Q: The target is a bacterial VOC domain-containing protein: MKIHHIGYVVKNIDKYKQNLIIKKSIKKVYDKIQKAELELIQADNILIELIEPQDKSAFTYNFLKNGGGYHHLCYEVNSLDEAFDIIKKNRMIKVLEPMYAVLLDAYVVFAYNRNKEMTEFVICQKK
The starting design is a 64-residue minibinder: MTAEEKIDEIWEELSEMLEELEEALKKEFGSDDPSDYFLEYMQLAQPFLAEFIKKKDEIEEEAQ
How does it sit?

A: Two helices lie across the target's strands and loops. On the binder's first helix, Trp11 nestles against target Met92, Ile93 and Arg114, while Asp8 forms salt bridges with target Arg91 and Arg114. On the second, binder Phe38 and Met42 cover a hydrophobic patch around target Phe59. All structures and binding changes here are computed, with none confirmed by measurement.

Q: Should Met42Leu go into the affinity-maturation round?

A: No, it is predicted to undermine binding. Binder Met42 spans target Phe59 and Tyr112, whereas leucine reaches only Phe59. The long, flexible methionine probably fits better. The starting design remains the parent sequence.

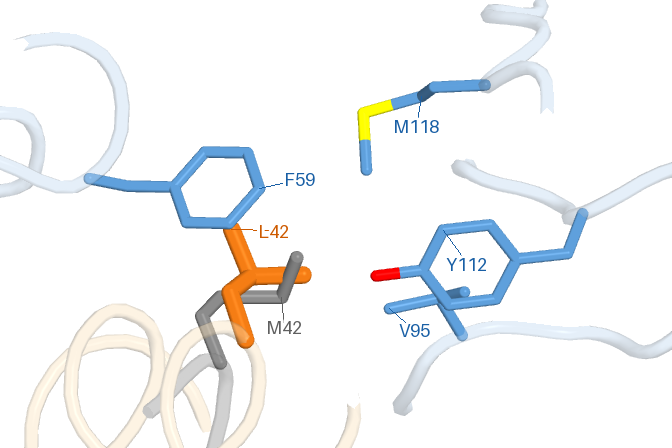
Met42Leu near target Phe59 and Tyr112, with the old side chain gray, the new one orange and target residues blue. Dashes in these pictures mark polar contacts in a single prediction; the discussion ignores those that don't recur across predictions.

Q: Does Leu39Asn reduce how well the binder holds onto the target?

A: No, the predicted hold becomes firmer. Leucine rests against target Lys35 and Phe59, while asparagine hydrogen-bonds to the backbone of target Ile33 and Phe59. Its short amide seems to suit these exposed backbone groups. This candidate becomes the parent sequence.

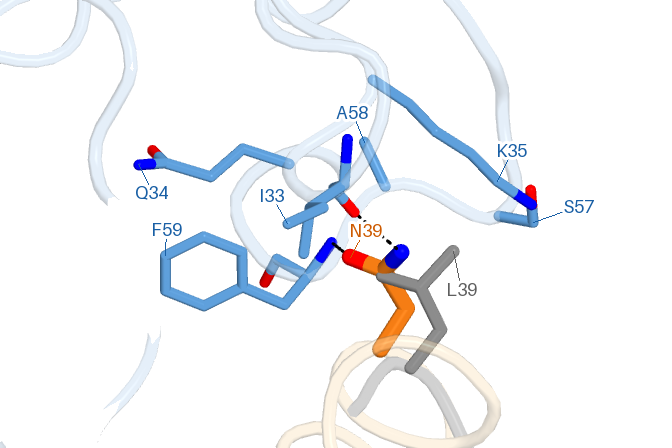
Leu39Asn with target Ile33, Lys35 and Phe59.

Q: Consider Phe38Leu/Ala45Val. Does it raise, lower or preserve binding?

A: It raises predicted binding, and both substitutions are kept. Leucine retains target Phe59 and Met99 and adds Gln34, but gives up Ile33, Leu96 and Phe110. Valine grazes target Tyr112, where alanine has no steady contact, and binder Glu22 gains hydrogen bonds to the target backbone. Neither substitution can be credited alone.

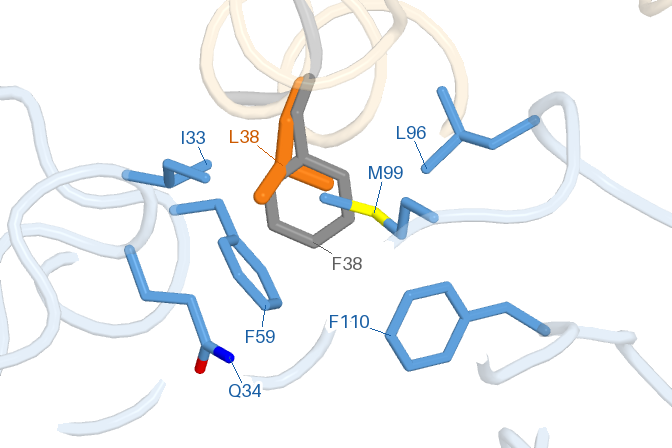
Phe38Leu among target Phe59, Leu96, Met99 and Phe110.

Q: Say what Ile53Leu does to the interaction.

A: Nothing notable in the prediction. Both side chains lie against target Asn115 and Lys116, so this spot seems to accept either shape. The parent sequence keeps isoleucine.

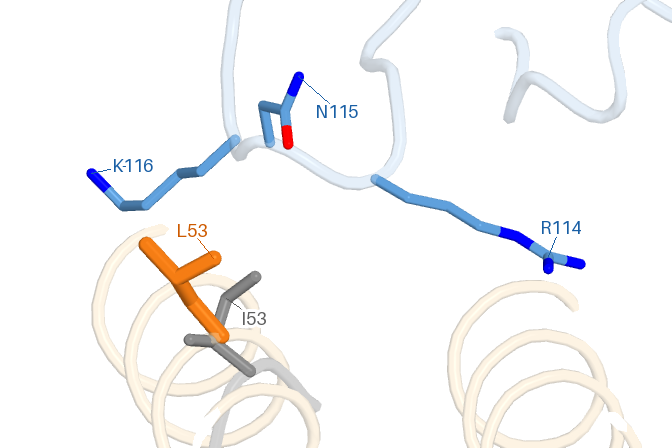
Ile53Leu beside target Asn115 and Lys116.

Q: Estimate whether Ser15Glu/Gln43Ile improves, impairs or maintains binding.

A: It likely improves predicted binding, and the pair is carried forward. Glutamate touches target Ile93 as serine does. Binder position 43 trades a hydrogen bond to target Asn62 for contact with Phe59. Extra hydrophobic cover on that ring may help, though the substitutions are not separated.

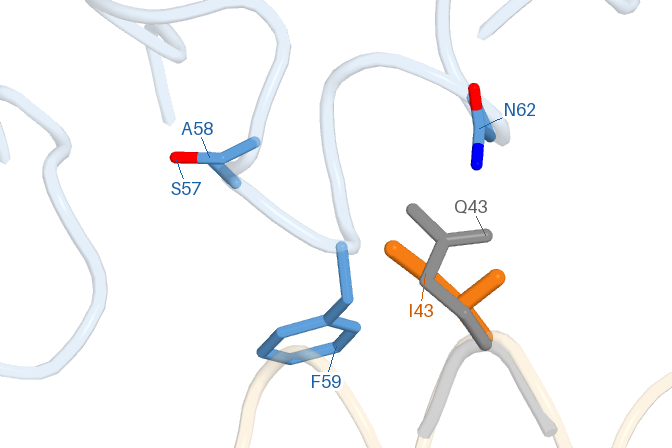
Gln43Ile with target Phe59 and Asn62.

Q: Should Met42Arg/Leu49Glu go into the maturation round?

A: No, it is expected to undermine binding severely, and no reliable bound arrangement emerges. In the parent sequence, Met42 touches target Phe59, Leu96, Tyr112 and Met118, and Leu49 touches Tyr112 and Lys116. Burying charges on this largely hydrophobic surface is probably costly.

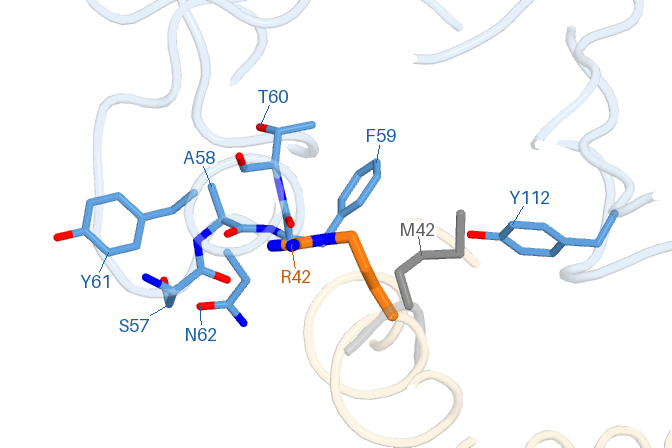
Met42Arg laid onto the earlier design's pose, near target Phe59 and Tyr112.

Q: Does Glu22Gly weaken the binder's hold?

A: No, the modelled hold is about the same. Glutamate hydrogen-bonds to the backbone of target Leu96 and Glu97, while glycine only brushes Leu96. Removing a negative charge near Glu97 may offset the lost bonds. The parent sequence keeps Glu22.

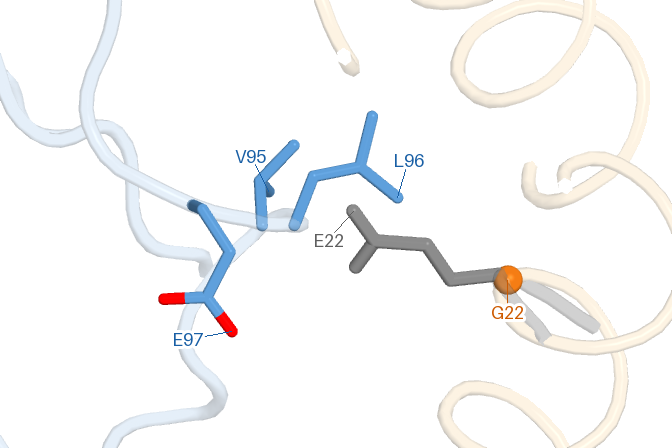
Glu22Gly beside target Leu96 and Glu97.

Q: Does Asn39Leu/Ile53Ser raise, lower or preserve binding?

A: It lowers predicted binding sharply, leaving the binder's placement uncertain. Leucine cannot make asparagine's side-chain hydrogen bonds to target Ile33 and Phe59, and serine offers less surface to target Asn115 and Lys116 than isoleucine. Both may contribute, and neither is kept.

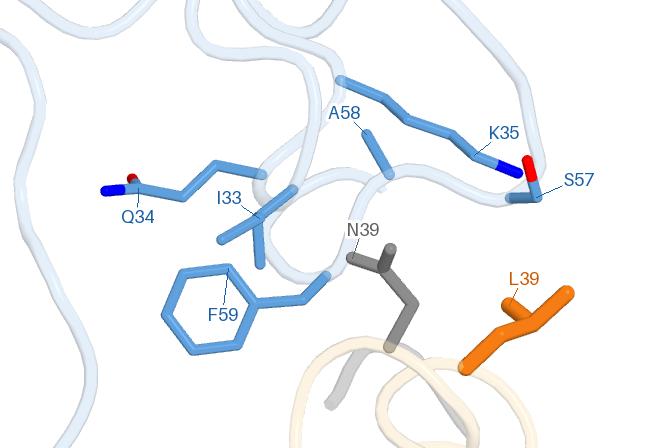
Asn39Leu near target Ile33, Ala58 and Phe59.

Q: What does Asp8Gly/Leu14Gln/Leu38Ala do to the interaction?

A: It loosens the predicted interaction greatly and is dropped. With no dependable complex, only the old contacts offer clues: Asp8 pairs with target Arg91 and Arg114, Leu14 meets Ile93, and Leu38 covers Phe59 and Met99. Losing a charge and hydrophobic bulk together plausibly removes too much support.

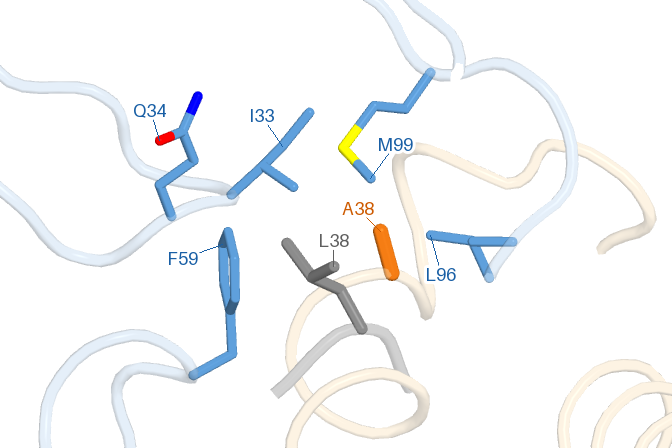
Leu38Ala with target Ile33, Phe59 and Met99.

Q: Would you expect Leu14Gly/Asn39Gln/Ile43Val to improve, impair or maintain binding?

A: It likely impairs it badly, with no trustworthy placement predicted, so the parent sequence stands. Glycine removes the side chain facing target Ile93 and can destabilize a helix. Glutamine may overshoot the backbone groups that asparagine reaches, and valine offers target Phe59 less surface than isoleucine.

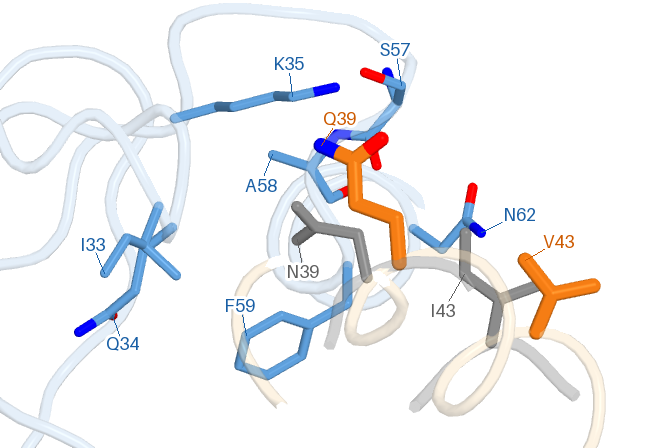
Asn39Gln and Ile43Val laid onto the earlier design's pose, near target Ile33 and Phe59.

Q: Does Lys26Arg/Met42Ile/Lys56Asn belong in the maturation round?

A: No, predicted binding falls steeply. Arginine loses lysine's salt bridge to target Glu97. Isoleucine keeps target Phe59 and Tyr112 but exchanges Leu96 and Met118 for Val95. Asparagine gains a hydrogen bond to target Arg114, which lysine only skims. Binder Trp11 also leaves target Met92 and Ile93, suggesting a wider shift.

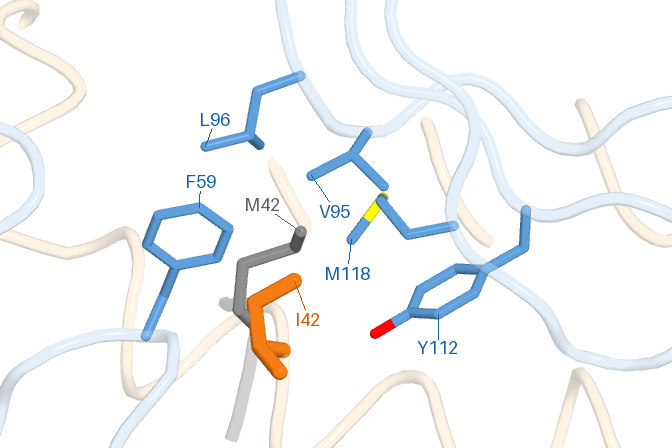
Met42Ile among target Phe59, Val95, Leu96 and Tyr112.

Q: Does Leu18Gln/Ala50Asn reduce the hold on the target?

A: Yes, the predicted hold is much reduced, and the pair is discarded. Glutamine contacts target Ile93 and asparagine hydrogen-bonds to target Lys116, where the old residues make only glancing contact. These gains do not explain the decline. Polar replacements might disturb the binder's own helices.

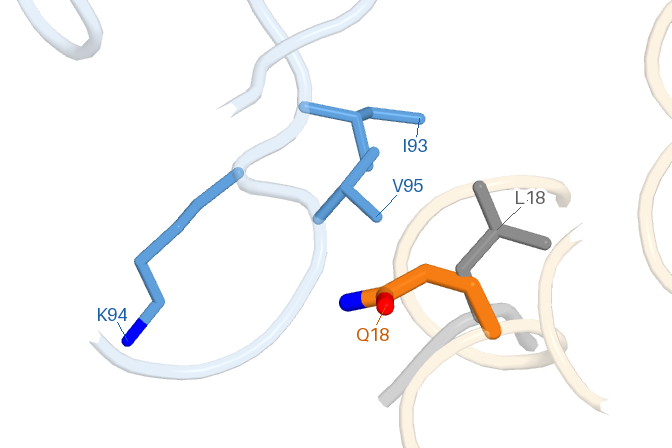
Leu18Gln beside target Ile93 and Val95.

Q: Consider Leu38Phe/Pro47Glu/Lys56Arg. Does binding rise, fall or hold?

A: It rises in the prediction, giving a new parent sequence. The restored phenylalanine keeps leucine's partners and adds target Leu96 and Phe110. Arginine reaches beyond lysine's faint contact to hydrogen-bond with target Asn115 and the Arg114 backbone. Neither residue at binder position 47 steadily touches the target, though removing proline may stabilize the helix. Their separate contributions are unknown.

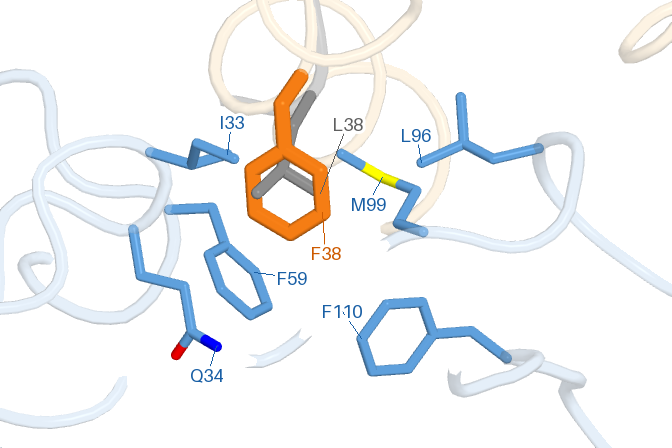
Leu38Phe among target Phe59, Leu96, Met99 and Phe110.

Q: Say what Glu15Lys/Phe52Ala/Arg56Gly does to the interaction.

A: It loosens it greatly in the model and is set aside. Lysine still touches target Ile93, but alanine loses phenylalanine's contact with target Arg114, and glycine loses arginine's hydrogen bonds. Binder Trp11 also loses its bond to the target Arg91 backbone. Weakened support around the Arg114 loop is a plausible cause.

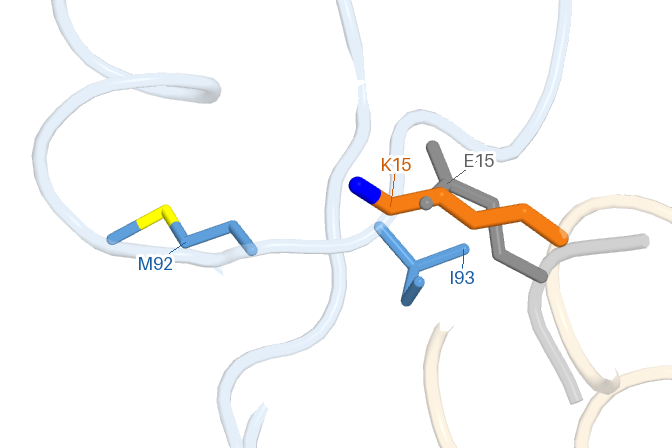
Glu15Lys beside target Met92 and Ile93.

Q: Estimate whether Asn39Asp/Leu49Trp/Ala50Leu improves, impairs or maintains binding.

A: It likely impairs predicted binding severely, so none is kept. Aspartate swaps the backbone hydrogen bonds for a salt bridge to target Lys35, perhaps because it lacks asparagine's donor group. Tryptophan retains target Tyr112 and Lys116 but may crowd its neighbors, since binder Trp11 and Met42 both lose Tyr112. Leu50 loses alanine's light touch on target Lys116.

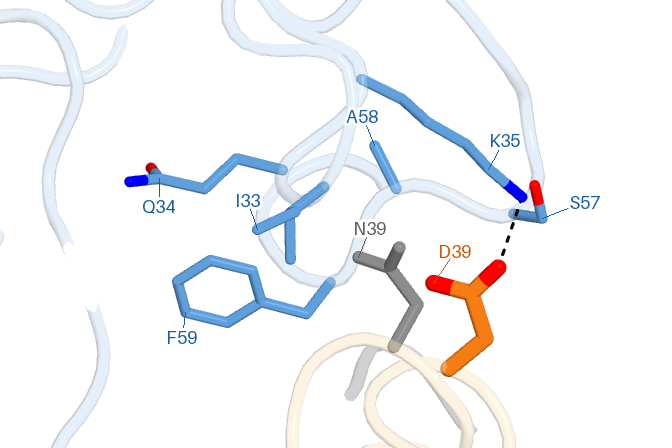
Asn39Asp with target Ile33, Lys35 and Phe59.

Q: Should Met42Glu/Ala50Leu go into the maturation round?

A: No, it appears to undermine binding heavily in the prediction. Glutamate hydrogen-bonds to target Tyr112 but abandons methionine's contacts with Phe59, Val95 and Leu96. Leucine, like alanine, just grazes target Lys116. A charge on the hydrophobic patch is a likely liability, though it is not isolated here.

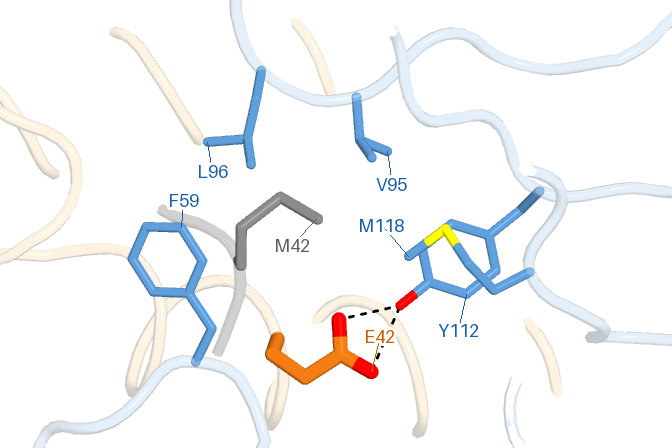
Met42Glu among target Phe59, Val95, Leu96 and Tyr112.

Q: Does Leu14Gln/Phe38Tyr reduce the binder's hold?

A: Yes, the computed hold is far weaker, and the parent sequence stays. Glutamine loses leucine's contact with target Ile93. Tyrosine hydrogen-bonds to the target Ile33 backbone and keeps Phe59 and Leu96, but loses Gln34, Met99 and Phe110. Its hydroxyl may pull the ring out of the hydrophobic pocket.

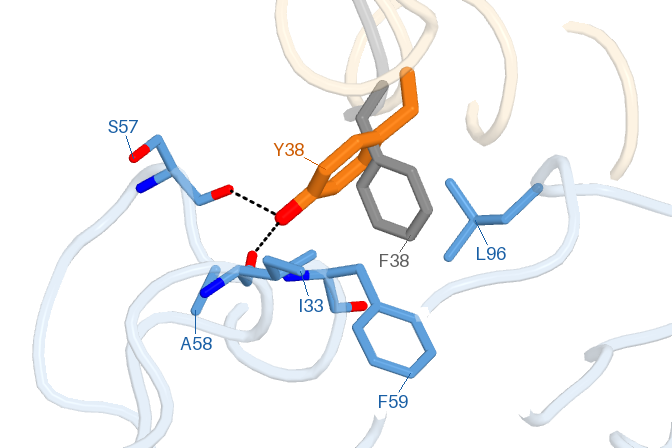
Phe38Tyr near target Ile33, Phe59 and Leu96, with the old binder laid onto the new pose.

Q: Does Leu14Thr/Leu18Ile/Tyr37Gln raise, lower or preserve binding?

A: It lowers predicted binding and is not adopted. Threonine keeps contact with target Ile93, and isoleucine meets it more fully than Leu18 does, but glutamine loses tyrosine's contact with target Leu96. That loss could matter, as could placing beta-branched residues in a helix.

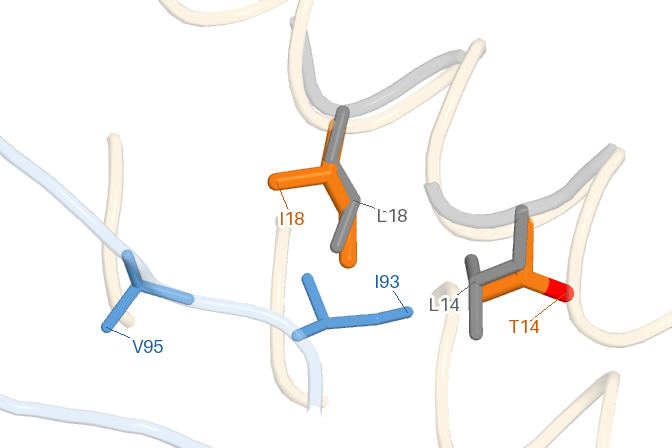
Leu18Ile and Leu14Thr beside target Ile93 and Val95.

Q: Which design comes out best overall?

A: The one carrying Ser15Glu/Leu39Asn/Gln43Ile/Ala45Val/Pro47Glu/Lys56Arg, with Phe38 restored. It has a confidently modelled interface and is predicted to bind far better than the start.
Its sequence is: MTAEEKIDEIWEELEEMLEELEEALKKEFGSDDPSDYFNEYMILVQEFLAEFIKKRDEIEEEAQ

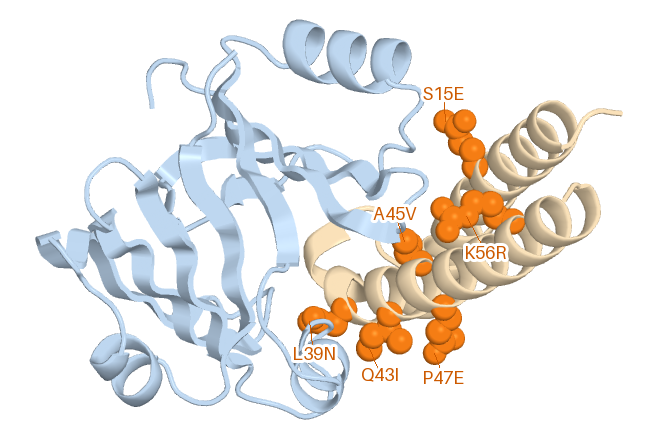
The whole final complex, with the target pale blue, the binder pale orange and side chains that differ from the start as orange spheres.

Q: What does this target want from a binder?

A: The predictions favor hydrophobic cover over target Phe59, Val95, Leu96, Met99 and Tyr112. Binder Phe38 and Met42 are central, supported by Tyr37, Tyr41, Ile43, Val45 and Leu49, although leucine is also workable at 38. Target Ile93 is met by binder Trp11 and Leu14.

At the edges, the predictions favor well-placed polar groups: binder Asn39 for the backbone of target Ile33 and Phe59, and binder Asp8 and Arg56 around target Arg114, with Phe52 alongside. Binder position 22 tolerates glycine, and 53 takes isoleucine or leucine.

They disfavor charged or branched residues at binder position 42, replacing Asn39, and small or polar residues at 14. Much of this comes from combined substitutions, so individual effects remain uncertain. A new hydrogen bond or salt bridge is no guarantee of better predicted binding, especially when hydrophobic contact is lost.